# Side-chain replacements in a nanobody against an Mrr-like domain protein

The target is the restriction system protein Mrr-like N-terminal domain-containing protein.

Target sequence: MKKRRKKVAEGEEEPWTKVELLSYLKDAIPYQRILLAALAQVGKEPATSKQVIFLMNEIAKRRPSEGIDKKITGRQIAGARGGLKLRRKQLNKEDIIESSWSSNERDYIYKIKDDYKQIVIDWVKGEKLWIKEEIG

Starting nanobody, numbered sequentially along the chain: QVQLQESGGGLVEAGGSLRLSCLGSGLFEVLNRFGWFRQAPGKEREFVASITRITGTTNYADSVKGRFTISRDNAKNTVYLQMSSLKPEDTAVYYCAGGLLKRFDVWGQGTQVTVSS

All structures, and all gains and losses in binding, are computed rather than measured.

## Isoleucine 54 to methionine, lysine 102 to valine

In the binder's CDR2, Ile54 rests against target Pro46, Glu105 and Ile109, while Lys102 in its CDR3 grazes the target's C-terminal loop. With these replacements, the predicted hold on the target loosens sharply.

Met54 gains a backbone hydrogen bond to target Glu45 but loses Ile109, and binder Arg53 fits less closely against target Glu105. Isoleucine's branched shape may suit this spot, although Val102 could share the blame.

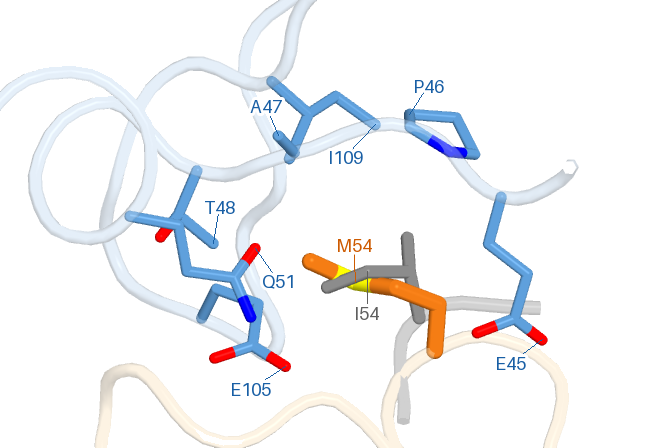
Isoleucine 54 to methionine near target Pro46, Glu105 and Ile109, with the old side chain gray, the new orange and the target blue. These views use one predicted model apiece and draw its polar contacts as dashes; a bond that most other predictions lack is treated as absent in the text.

## Valine 30 to lysine, threonine 55 to alanine

Binder Val30, in CDR1, touches target Phe54, and binder Thr55 hydrogen-bonds to target Glu45. Incorporating lysine and alanine is expected to reduce affinity greatly.

Lys30 still reaches Phe54, but Ala55 holds Glu45 only through its backbone. Both a charge beside an aromatic ring and the loss of threonine's contacts are plausible costs.

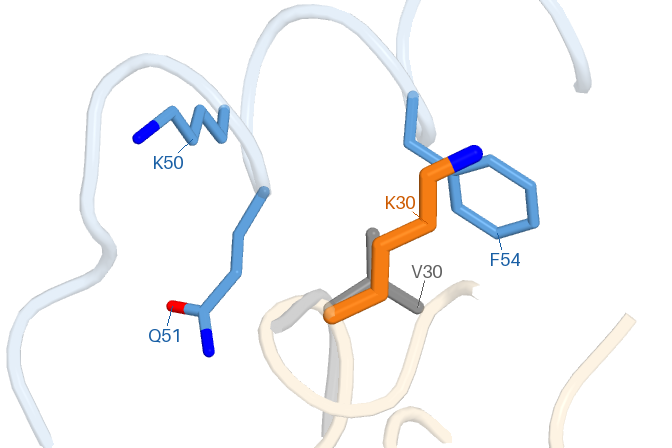
Valine 30 to lysine beside target Lys50, Gln51 and Phe54.

## Valine 30 to leucine, aspartate 105 to serine

Binder Val30 leans on target Phe54, and binder Asp105 has no stable partner. Against the parent sequence, this variant ranks higher for predicted binding, and both replacements are carried forward.

Leu30 spans Lys50, Gln51 and Phe54 on a target helix, with a backbone hydrogen bond to Gln51. Ser105 makes no lasting contact, but binder Lys102 now bonds to the backbone of target Ile135. Broader helix coverage could help, as could removing an acid from CDR3.

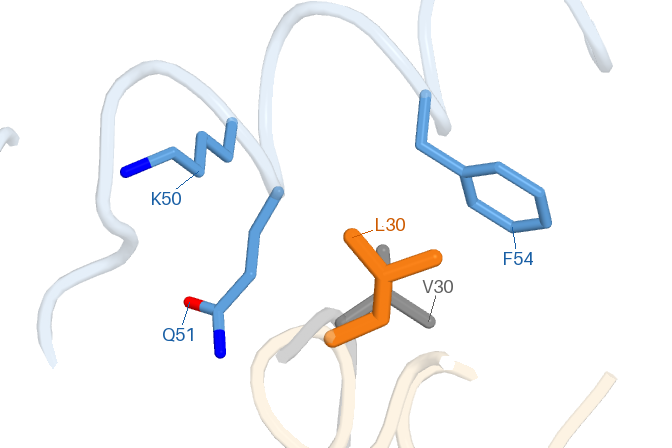
Valine 30 to leucine beside target Lys50, Gln51 and Phe54.

## Leucine 31 to tyrosine, leucine 101 to tryptophan

The backbone of binder Leu31 bonds to target Gln51, and binder Leu101 nestles among target Gln41, Leu55, Ile131, Lys132 and Ile135. With both aromatics in place, modelled binding falls steeply.

Tyr31 loses the bond. Trp101 reaches target Val42 and bonds to the Gln41 backbone but leaves Ile131, while binder Leu100 comes off Leu55. The rings may be too bulky.

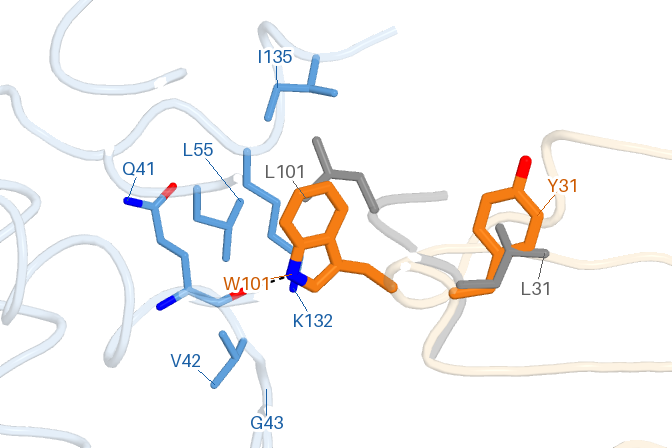
Leucine 101 to tryptophan and leucine 31 to tyrosine, with the old binder overlaid on the new pose and target Gln41, Leu55 and Ile135 shown.

## Arginine 33 to tryptophan, leucine 100 to glutamate

Binder Arg33 brushes target Val42, while binder Leu100 covers target Gln51, Phe54 and Leu55. The variant gives a large loss in predicted affinity.

The binder cannot be placed reliably, so there are no new contacts to read. A carboxylate on that largely hydrophobic patch is a likely cost, though the tryptophan may contribute.

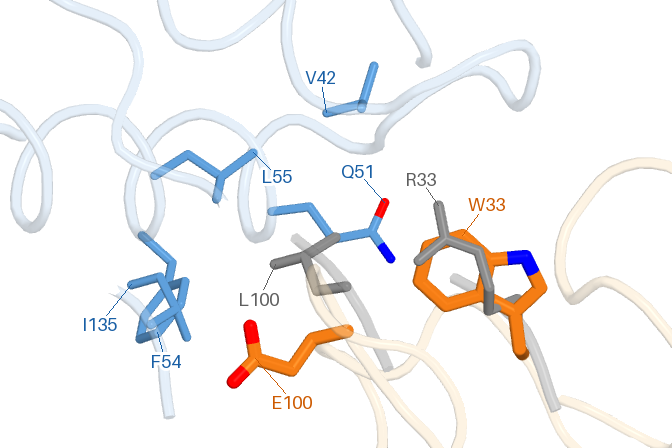
Leucine 100 to glutamate and arginine 33 to tryptophan, with target Val42, Phe54 and Leu55.

## Arginine 53 to serine, leucine 100 to alanine

Binder Arg53 forms a salt bridge with target Glu105, and binder Leu100 lies on the target helix. With both shortened, the computed hold becomes far looser.

The pose is again uncertain. Presumably, removing a charge pair and a hydrophobic anchor together leaves too little to seat the binder.

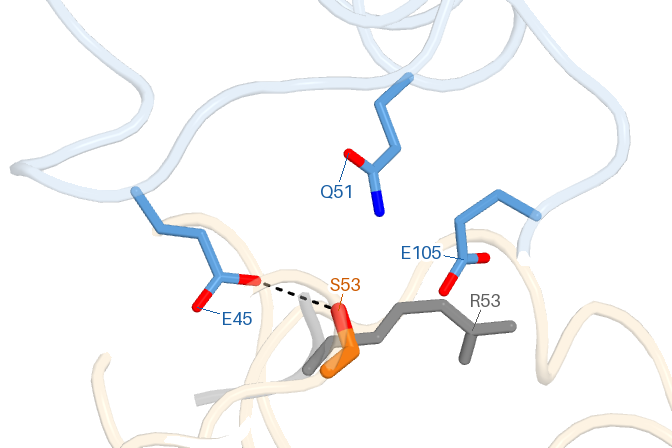
Arginine 53 to serine, with target Glu45, Gln51 and Glu105.

## Isoleucine 54 to histidine, lysine 102 to leucine

Binder Ile54 meets target Pro46, Glu105 and Ile109, and binder Lys102 bonds to the backbone of target Ile135. Incorporating this pair is predicted to cut affinity severely.

His54 picks up target Glu45 but loses Ile109, as methionine does. Leu102 touches target Lys132, but its side chain cannot donate a hydrogen bond. Binder Glu29 and Leu31 also lose their bonds to target Gln51, suggesting a wider disturbance.

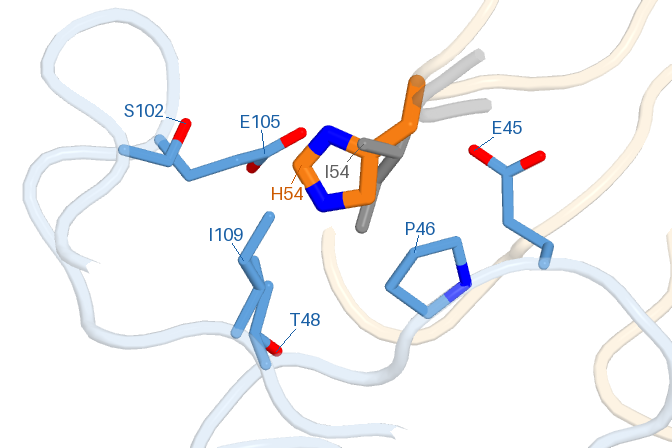
Isoleucine 54 to histidine among target Glu45, Pro46, Glu105 and Ile109.

## Arginine 53 to threonine, leucine 101 to methionine

Binder Arg53 pairs with target Glu105, and binder Leu101 sits between target Leu55 and the C-terminal loop. In predicted binding, this variant ranks far below the parent sequence.

Met101 keeps all of leucine's partners, whereas Thr53 loses the salt bridge, making it the likelier cause. A new bridge from binder Arg72 to Glu105 apparently does not compensate.

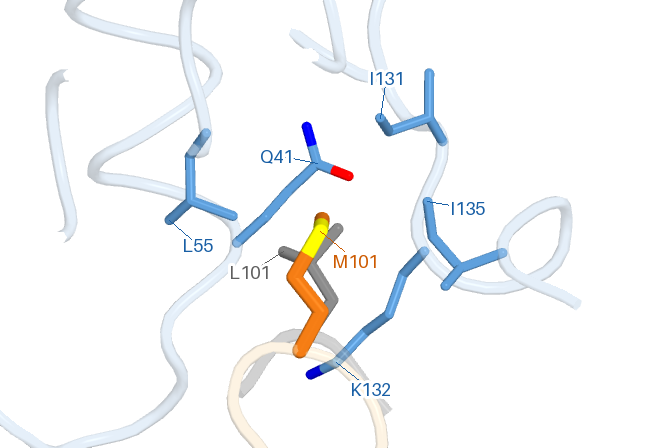
Leucine 101 to methionine among target Gln41, Leu55, Ile131 and Ile135.

## Leucine 31 to glutamine, threonine 55 to histidine

Binder Leu31 bonds through its backbone to target Gln51, and binder Thr55 through its side chain to target Glu45. With the replacements in place, predicted binding falls.

His55 contacts Glu45 and target Pro46, but binder Ile54 loses Pro46. The backbone bonds from binder positions 29 and 31 to Gln51 also disappear, perhaps outweighing what histidine adds.

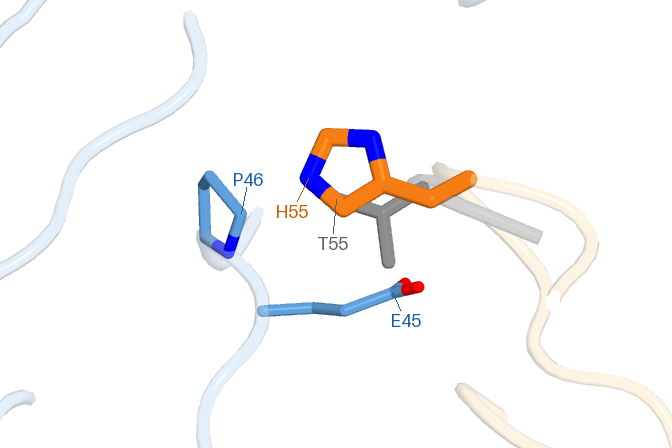
Threonine 55 to histidine beside target Glu45 and Pro46.

## Arginine 53 to glutamine, isoleucine 54 to tyrosine

Binder Arg53 and Ile54 both lie against target Glu105, the arginine forming a salt bridge. The result is a large predicted affinity loss.

Gln53 hydrogen-bonds to target Gln51 and Glu105, while Tyr54 keeps target Pro46 and Ile109 but leaves Glu105. Neutral hydrogen bonds may be a poor substitute for the charge pair, though tyrosine's effect cannot be separated.

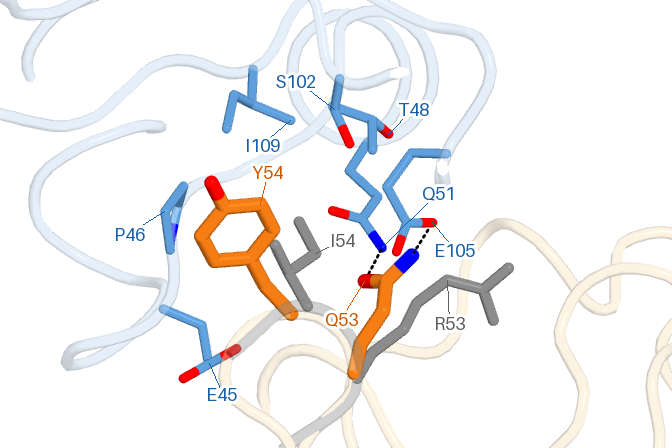
Isoleucine 54 to tyrosine and arginine 53 to glutamine, with target Pro46, Gln51, Glu105 and Ile109.

## Threonine 55 to tyrosine, lysine 102 to arginine

Binder Thr55 bonds to target Glu45, and binder Lys102 to the backbone of target Ile135. With these replacements the modelled hold tightens, and both enter the parent sequence.

Tyr55 lies over Glu45 and target Pro46, and both its backbone and binder Thr57 bond to Glu45. Arg102 reaches the backbones of target Glu133 and Ile135. The ring's broad surface and the guanidinium's extra donors could each contribute.

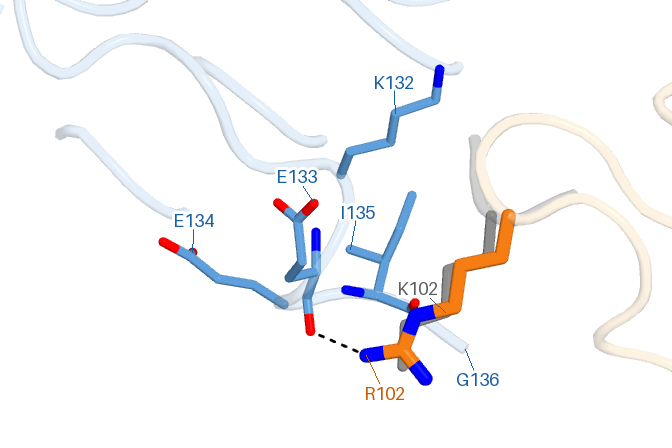
Lysine 102 to arginine beside target Lys132 through Gly136.

## Leucine 31 to alanine, threonine 57 to valine

Binder Leu31 has its backbone bond to target Gln51, and binder Thr57 its bond to target Glu45. Incorporating alanine and valine leaves expected affinity about the same, and neither is kept.

Ala31 preserves the backbone bond, suggesting leucine's side chain is dispensable. Val57 loses its bond and binder Glu29 its salt bridge with target Lys50, perhaps offset by new contacts such as binder Leu27 against target Phe54.

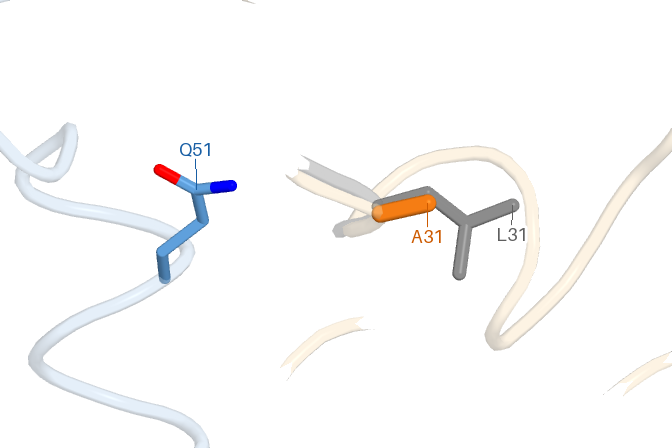
Leucine 31 to alanine beside target Gln51.

## Leucine 30 to valine, glycine 99 to serine

Binder Leu30 covers target Lys50, Gln51 and Phe54, while binder Gly99 has no consistent contact. This variant ranks above the parent sequence for predicted binding and takes its place.

The restored Val30 now covers the same residues, without leucine's backbone bond. Ser99 only skims target Glu134. Binder Leu100 trades target Leu55 for Ile135, and binder Arg72 bridges to target Glu105. Serine may favor a different CDR3 shape, but the direct contacts do not explain the gain.

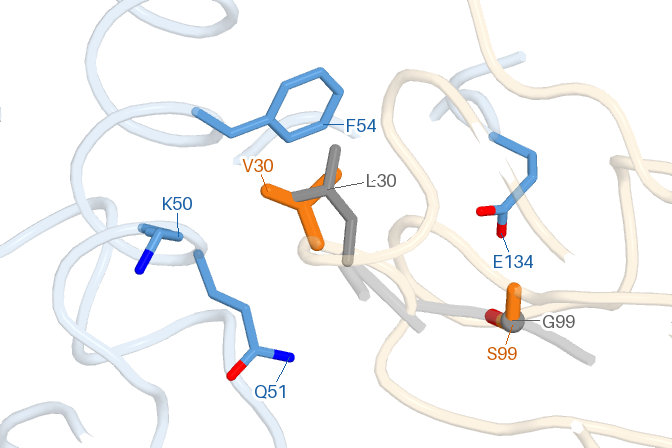
Leucine 30 to valine and glycine 99 to serine, with target Lys50, Gln51, Phe54 and Glu134.

## Tyrosine 55 to aspartate, arginine 103 to tyrosine

Binder Tyr55 covers target Glu45 and Pro46, and binder Arg103 lies along target Glu134, making a backbone bond. With this pair in place, computed binding drops sharply.

Asp55 loses Pro46 and puts a negative charge beside Glu45, while Tyr103 shifts to target Glu133. Both replacements probably worsen the electrostatic match to an acidic surface.

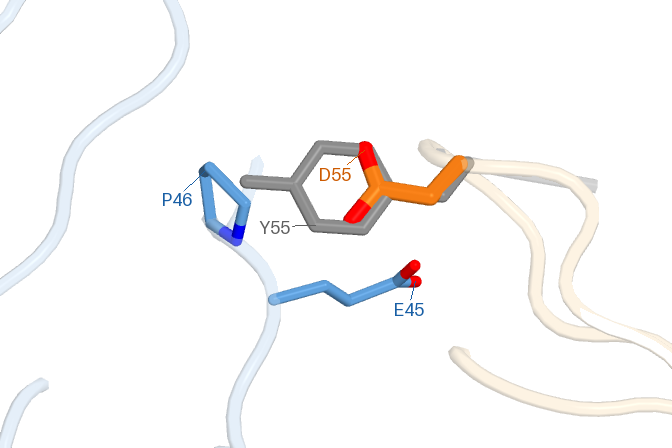
Tyrosine 55 to aspartate beside target Glu45 and Pro46.

## Leucine 27 to serine, asparagine 32 to phenylalanine

Binder Leu27 rests on target Phe54, and binder Asn32 just reaches target Gln51. Predicted affinity is roughly at parity, so the parent sequence stays.

Phe32 gains target Val42, Gln51 and Leu55, but Ser27 lets go of Phe54, and binder Val30 loses target Lys50 and Gln51. The gains and losses appear to cancel.

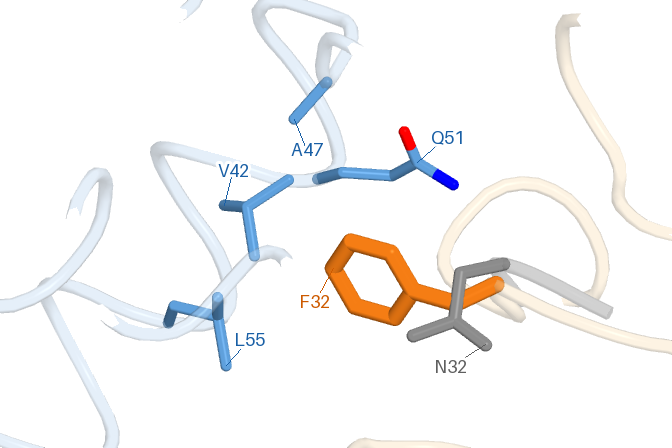
Asparagine 32 to phenylalanine among target Val42, Gln51 and Leu55.

## Arginine 103 to isoleucine, serine 105 to aspartate

Binder Arg103 contacts target Glu134, and binder Ser105 by now bonds to the backbone of target Ile135 and touches Gly136. With these replacements, the predicted hold loosens.

Ile103 touches Gly136 instead, Asp105 loses serine's bond, and binder Leu101 and Arg102 each lose a bond to the same loop. A more negative CDR3 likely suits this acidic tail less well.

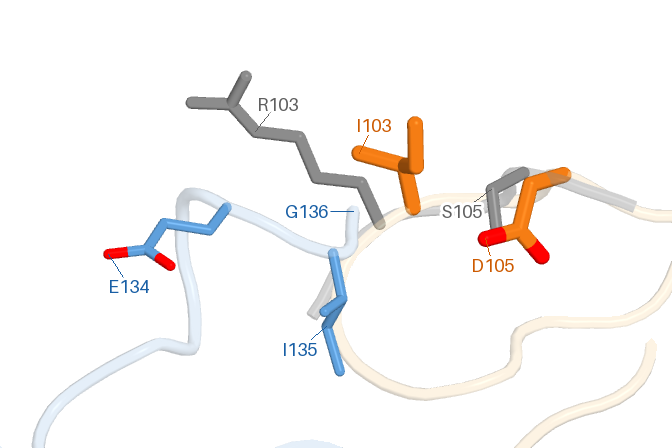
Serine 105 to aspartate and arginine 103 to isoleucine, with target Glu134, Ile135 and Gly136.

## Tyrosine 55 to serine, arginine 102 to proline

Binder Tyr55 covers target Glu45 and Pro46, while binder Arg102 hydrogen-bonds to target Ile131, Lys132 and Glu134. Incorporating serine and proline is expected to reduce affinity greatly.

Ser55 bonds to Glu45 but loses Pro46, and Pro102 merely rests against Lys132. Proline has neither a backbone NH nor a side-chain donor, which plausibly explains part of the loss.

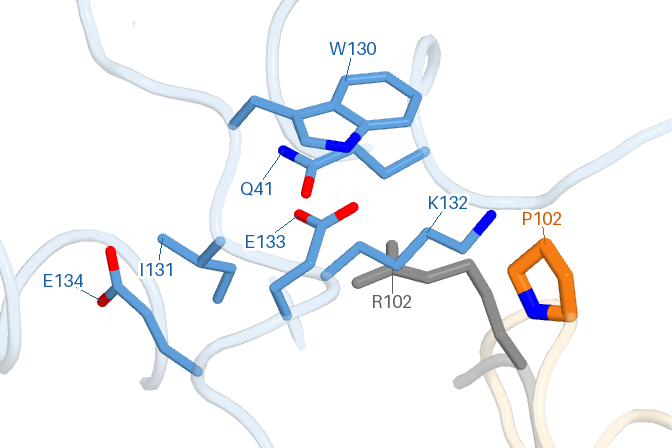
Arginine 102 to proline beside target Trp130 through Glu134.

## The final design and what the predictions favor

The best design carries threonine 55 to tyrosine, glycine 99 to serine, lysine 102 to arginine and aspartate 105 to serine, with position 30 back at valine. It ranks far above the start in predicted binding, and its interface is modelled with confidence.

Final sequence: QVQLQESGGGLVEAGGSLRLSCLGSGLFEVLNRFGWFRQAPGKEREFVASITRIYGTTNYADSVKGRFTISRDNAKNTVYLQMSSLKPEDTAVYYCAGSLLRRFSVWGQGTQVTVSS

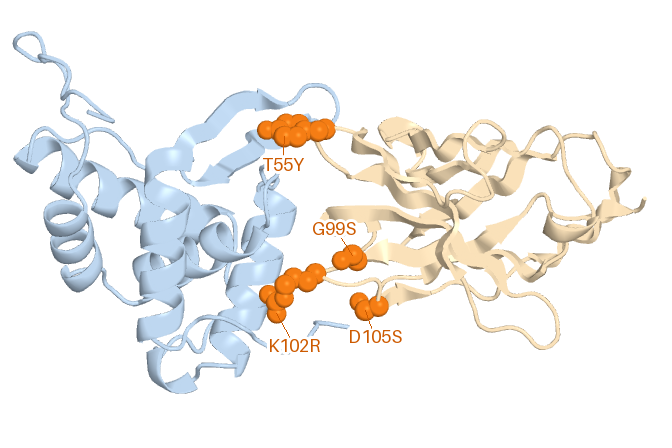
The final complex, with the target pale blue, the binder pale orange and side chains that differ from the start as orange spheres.

Because the replacements come in pairs, preferences at single positions are inferences. In the binder's CDR2, the predictions favor a positive Arg53 against target Glu105, a branched Ile54 against target Pro46 and Ile109, and Tyr55 over target Glu45 and Pro46. Around target Phe54 and Leu55, they favor medium-sized aliphatic side chains: valine or leucine at binder position 30, and leucine at 100 and 101. Along the target's acidic tail, they favor positive charge and hydrogen-bond donors, as in binder Arg102, Arg103 and Ser105, with serine at 99.

The predictions argue against acids at binder positions 55, 100 and 105, removing the charge at 53, bulky rings at 31 and 101 together, and nonpolar residues at 102.